Substitutions in a minibinder against aspartate dehydrogenase

The target is a bacterial aspartate dehydrogenase, or possibly one domain of it.

Target sequence: MFGKKTVQKASYDKENQIPILKCSICNGERVAGFKNIHTGKFEEVMFIKTERDLEEFKAKYGVETIGKEY

Starting binder sequence: SLQRRRELQTAINKIQQIAKRAGLSQQTQRDARQLKRKARQRDYRQAMQLIRRIHKQVYRAEKRDPGSEDLKEIYRQIIAAFSLADELKANQ

Computed backbone of the complex, before any changes:
Amino acid sequence: MFGKKTVQKASYDKENQIPILKCSICNGERVAGFKNIHTGKFEEVMFIKTERDLEEFKAKYGVETIGKEY
Amino acid sequence: SLQRRRELQTAINKIQQIAKRAGLSQQTQRDARQLKRKARQRDYRQAMQLIRRIHKQVYRAEKRDPGSEDLKEIYRQIIAAFSLADELKANQ
């Protein structure tokens, strides 16, 4: 248990950001990250190539629900 | 598009329903009703502001009642509504 949460997990600003998966229609590329709901600024965090990548992102940041944007 | 506008209204209706069912503040319930009006008027800038206010109340409520299924569901609808409103605003 020691260090597990602080080393193997990350956090995000849940009060001001929402988790978003940006999906390119043109080439199918997907990027997971966080959108600031006040400024609209999107922080790209992780390139998603497989469903395993998406599950890894969700587990790392404690994300249960992720929005999709195209 | 008409489909995106219908999807937005569906998400907003669920937000309104859940805010009432979960007993969120009267201010939150008023904001949900106003959100429905602003979205119908295609005032997506104001709709997004109302979604931000509702999000803040849900965030606070979730801290007090972690694991609530109603709060999880309204949060899903908030994410959907914000994304749809942002897309619709960009296409005006």

All structures and outcomes here reflect how a computational model sees the interface, and none comes from a laboratory measurement.

Trial 1 makes two substitutions in helix 4 of the binder, R76→N + S83→A. R76 rests against the target's T65, while S83 touches the target's E69 and hydrogen bonds to it. The pair comes out ahead in the prediction and becomes the incumbent, the design on which further substitutions are made. N76 keeps the contact with T65 and adds a hydrogen bond to the target's E64, and A83 now sits against the target's G67. A short amide may suit the first site, and a methyl group can lie close to a glycine, but the gain cannot be assigned to either substitution alone.

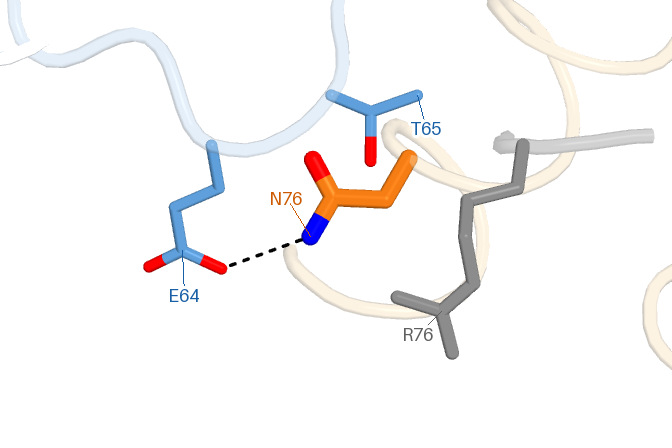
R76→N beside the target's E64 and T65, with the old side chain in gray, the new one in orange and the target's residues in blue. Dashes in these pictures mark polar contacts in a single prediction; the description keeps to bonds found in a majority of the models.

Trial 2 combines Y59→K + A83→Y. In helix 3, Y59 lies against the target's K14 and E15, and in helix 4, A83 meets the target's G67. The variant comes out far behind in the prediction. The binder can no longer be placed reliably on the target, so there are no new contacts to interpret. Removing an aromatic ring at one site, forcing one in at the other, or both could be responsible.

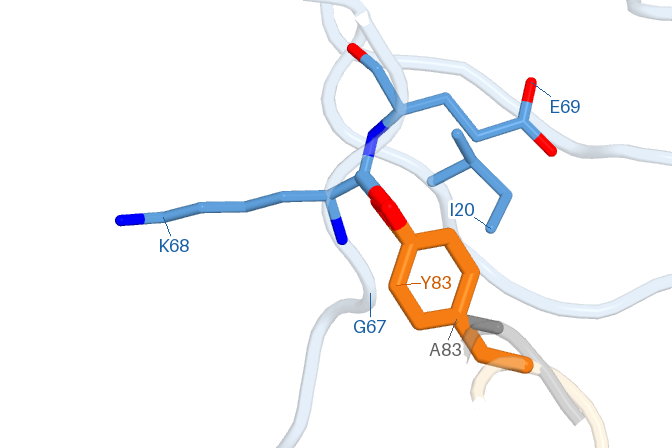
A83→Y with the target's I20, G67, K68 and E69.

Trial 3 makes the single substitution A83→N, again replacing the methyl group that faces the target's G67. The prediction puts this design far behind the incumbent. N83 still touches G67 but gains no hydrogen bond. A likely explanation is that the amide gives up contact with water in a close-fitting spot and finds no polar partner in return.

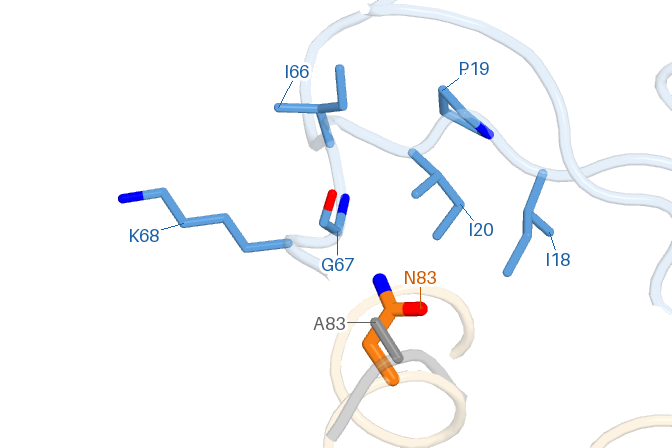
A83→N among the target's I18, P19, I20, I66, G67 and K68.

In trial 4, N76→L replaces the asparagine that hydrogen bonds to the target's E64 and leans on its T65. The result falls far behind in the prediction. Leucine preserves the contact with T65, but its hydrocarbon side chain cannot bond to E64. Since the two residues are broadly similar in shape, the comparison suggests that the polar group is what matters here.

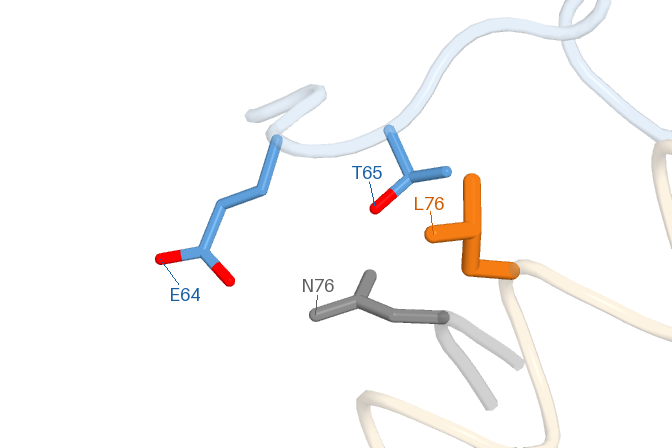
N76→L next to the target's E64 and T65.

Trial 5 introduces F82→L in helix 4, where the phenylalanine ring covers the target's I18 and I37. The design comes out about level with the incumbent, which keeps F82. L82 reaches the same isoleucines. This patch appears to need a hydrophobic partner of reasonable size, with no special requirement for an aromatic ring.

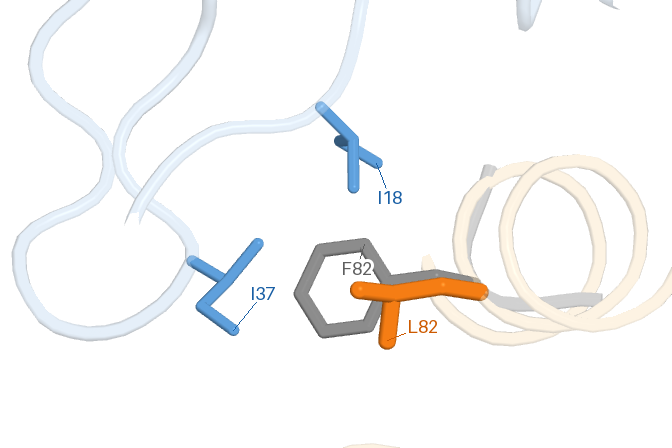
F82→L with the target's I18 and I37.

Trial 6 tests E73→Q at a helix 4 position that has no persistent contact with the target. It comes out ahead in the prediction, and Q73 joins N76 and A83 in the incumbent. The glutamine makes no lasting contact either, although its neighbor in the binder, K72, now settles against the target's E64. Removing a negative charge might free that lysine or ease repulsion from the acidic residue, but the contacts do not establish a cause.

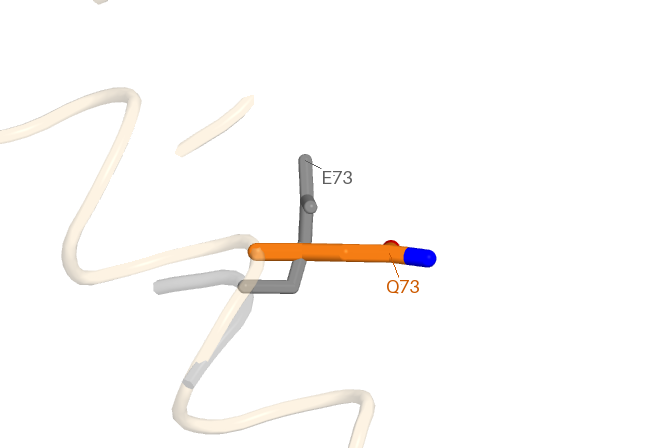
E73→Q, with no target residue near enough to be drawn.

Trial 7 applies A83→Y by itself to the alanine opposite the target's G67. In the prediction, it comes out behind. Y83 still touches G67, but the binder's I79 loses its contact with the target's I66, as though the large ring were propping the helix away. Tyrosine costs less here than asparagine does against the earlier incumbent, so size alone is unlikely to explain this position. Both bulk and an unpaired polar group seem unwelcome, and the ring may recover some of its cost through packing.

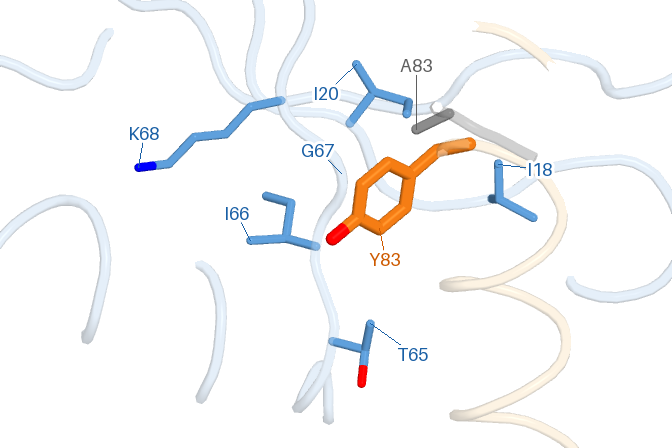
A83→Y among the target's I18, I20, T65, I66, G67 and K68.

Trial 8 moves to helix 1 with R4→I. The arginine only grazes the target's K68 and Y70. The prediction is essentially unchanged, and R4 stays. Isoleucine makes no consistent contact with the target, which suggests that the arginine's glancing contacts contribute little.

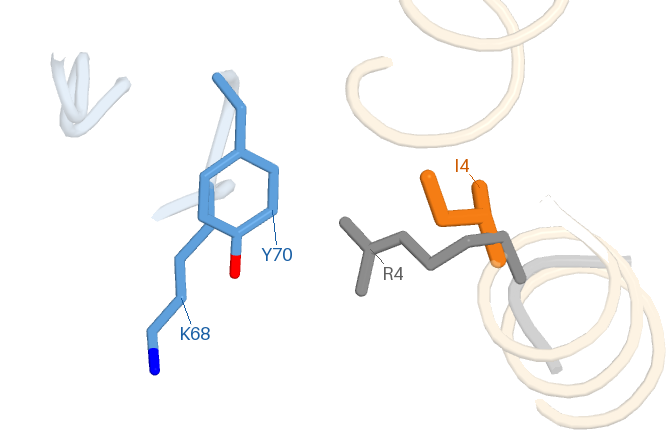
R4→I near the target's K68 and Y70.

Trial 9 pairs R4→F + H55→R. R4 lies at the fringe of the interface, whereas H55, in helix 3, hydrogen bonds to the backbone of the target's K14 and nestles against its E15 and I37. This combination lands far behind in the prediction, and no dependable arrangement of the complex emerges. Given the tolerance of position 4 in trial 8, suspicion falls on H55→R, since a long, flexible arginine may be unable to reproduce the compact ring's fit and backbone bond. Neither substitution is tested alone, however, so the phenylalanine may share the blame.

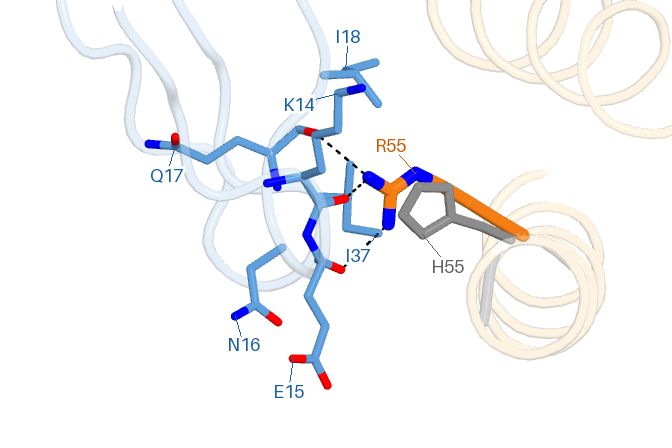
H55→R with the target's K14, E15, N16, Q17, I18 and I37.

In trial 10, Y59→R replaces the ring that lies along the target's K14 and E15. The two designs finish roughly even, and the incumbent retains Y59. R59 touches both target residues and forms a salt bridge with E15, as does the binder's K63. Farther away, the binder's R4 gains a hydrogen bond to the backbone of the target's K68 and a contact with its Y70. In exchange, the target's K14 loses its salt bridge with the binder's E62 and its contact with the binder's Y75. The gains and losses plausibly cancel, which shows why a new salt bridge must be weighed together with its effects on the neighbors.

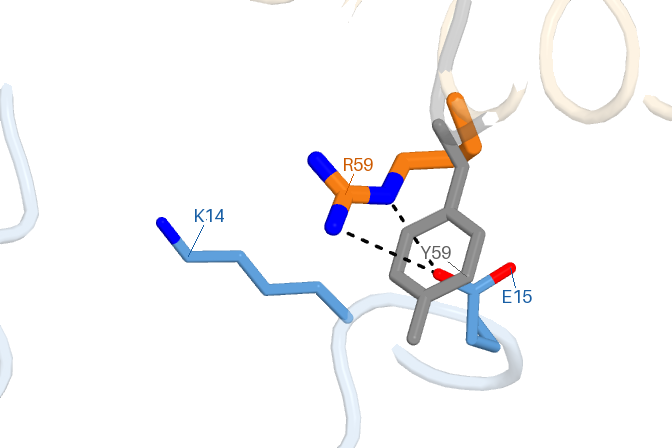
Y59→R beside the target's K14 and E15.

Trial 11 removes two arginines through R4→L + R52→A. R4 brushes the target's K68 and Y70, while R52, in helix 3, rests on the target's I37 and hydrogen bonds to its backbone. The variant comes out neither ahead nor behind to any clear degree and is not carried forward. L4 has no stable contact, and A52 still touches I37 without the hydrogen bond, so that bond appears dispensable. The binder's K72 also stops packing against the target's E64, which casts doubt on that contact as the explanation for trial 6.

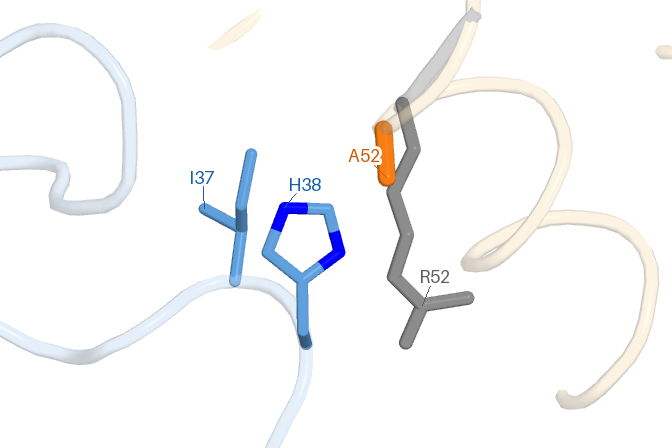
R52→A with the target's I37 and H38.

Trial 12 alters two polar sites in helix 4 with Y75→Q + D86→V. Y75 hydrogen bonds to the target's Y12 and lies against its K14. D86 forms a salt bridge with the target's K35, though it also sits near the like charge of the target's E69. The prediction leaves this variant far behind. Neither new residue holds a contact with the target, and the binder shifts, breaking the salt bridge from its E62 to the target's K14 and the hydrogen bond from its N76 to the target's E64. One or both of the original residues probably help to position the binder, and any relief of repulsion near E69 fails to compensate.

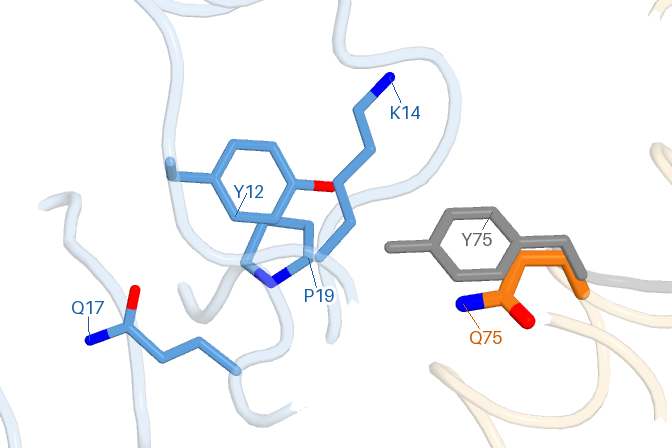
Y75→Q with the target's Y12, K14, Q17 and P19.

Trial 13 makes I79→H in the middle of helix 4, where the isoleucine fits among the target's I18, P19, T65 and I66. Histidine comes out far behind in the prediction. It retains I18 and P19 but loses T65 and I66, and the binder's Y75 no longer hydrogen bonds to the target's Y12. A flat, polar ring seems a poor match for this largely hydrophobic hollow, in shape as well as chemistry.

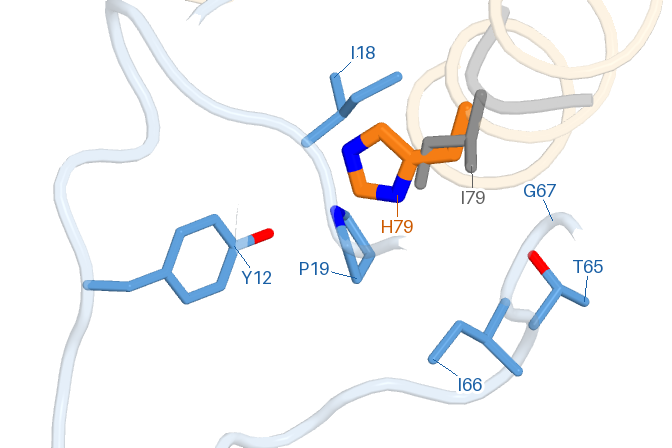
I79→H among the target's Y12, I18, P19, T65, I66 and G67.

Trial 14 tries I79→L at the same site, replacing the side chain that spans the target's I18, P19, T65 and I66 with its isomer. This design also ends far behind the incumbent. Its placement on the target is too uncertain for contacts to be read. Leucine matches isoleucine in size and is similarly hydrophobic, but it branches one carbon farther from the backbone, so the likely lesson is that the site selects for shape.

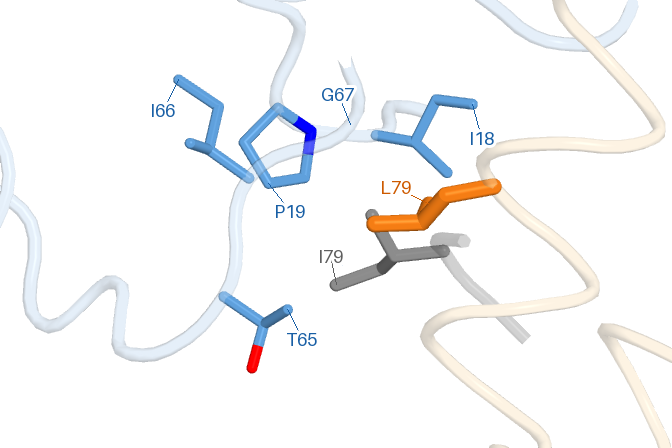
I79→L with the target's I18, P19, T65, I66 and G67.

In trial 15, E62→F replaces the helix 3 glutamate that forms a salt bridge with the target's K14. The substitution comes out behind in the prediction. F62 finds no regular partner on the target, and the binder's Y75 loses its contact with K14 as well. The glutamate may both balance the lysine's charge and hold it where the tyrosine can lie against it.

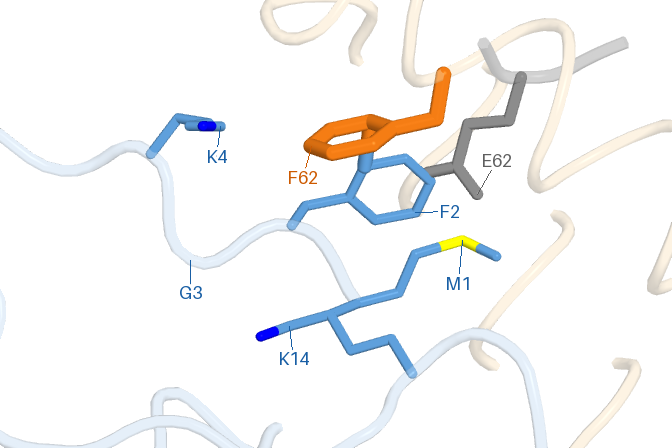
E62→F with the target's M1, F2, G3, K4 and K14.

Trial 16 returns to the tyrosine covering the target's K14 and E15, this time with Y59→N. The prediction places it behind the incumbent. N59 touches E15 but no longer reaches K14, and a new salt bridge from the binder's K63 to the target's E15 does not make up the difference. Together with the level result for arginine, this suggests that position 59 needs enough length to lie across both target residues. Lysine has such length, but its effect in trial 2 cannot be separated from that of A83→Y.

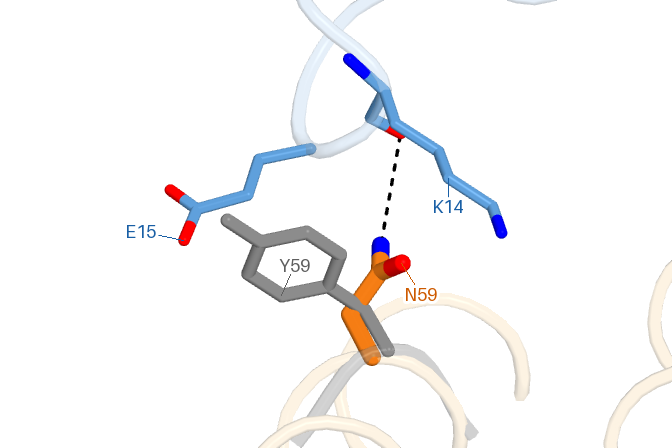
Y59→N beside the target's K14 and E15.

Trial 17 shortens an acidic side chain in helix 4 with E87→D. The glutamate makes only fleeting contact with the target's K68 and Y70. Aspartate comes out ahead in the prediction and enters the incumbent. D87 forms a hydrogen bond to the backbone of the target's Y70. Because the charge is unchanged, the gain probably comes from geometry, with the shorter, less flexible side chain holding its carboxylate in a better position.

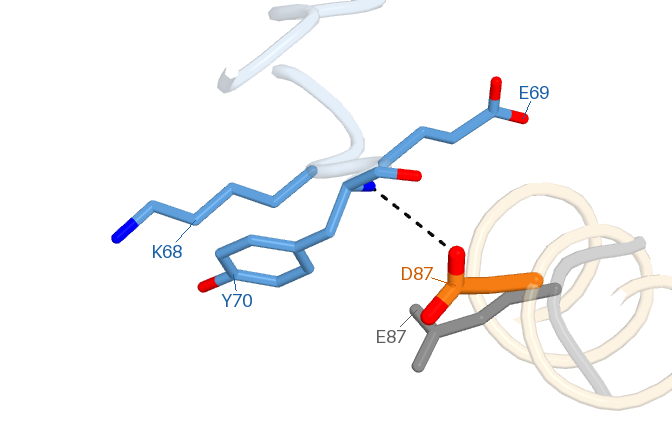
E87→D with the target's K68, E69 and Y70.

The best design overall carries E73→Q + R76→N + S83→A + E87→D. It comes out far ahead of the starting binder in the prediction, and its interface is modelled with confidence.

Final binder sequence: SLQRRRELQTAINKIQQIAKRAGLSQQTQRDARQLKRKARQRDYRQAMQLIRRIHKQVYRAEKRDPGSEDLKQIYNQIIAAFALADDLKANQ

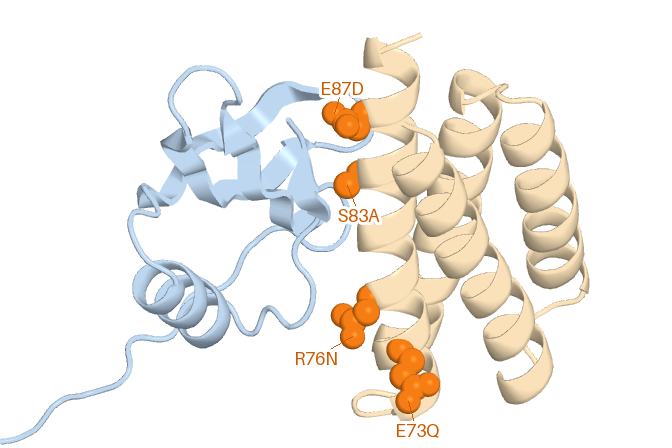
The whole final complex, with the target in pale blue, the binder in pale orange and the side chains that differ from the start as orange spheres.

Against this target, the predictions favor an interface built from helices 3 and 4 around a closely fitted hydrophobic center. Binder position 79 calls for isoleucine among the target's I18, P19, T65 and I66. Position 82 accepts phenylalanine or leucine over the target's I18 and I37, and position 83 does best with a small alanine against the target's G67.

Around that center, the predictions favor polar side chains of the appropriate length: N76 bonding to the target's E64 and T65, D87 to the backbone of its Y70, and E62 pairing with its K14. Position 59 suits a long side chain, tyrosine or arginine, across the target's K14 and E15. The binder's H55, Y75 and D86 are worth keeping, although the evidence for each comes from paired substitutions. Glutamine is preferred to glutamate at position 73 for reasons the contacts leave open, and positions 4 and 52 appear to offer some freedom.

The changes to avoid, on these predictions, are a differently shaped side chain at binder position 79, even leucine, a bulky ring or unpaired amide at 83, a hydrophobic replacement for the polar group at 62 or 76, and a short side chain at 59.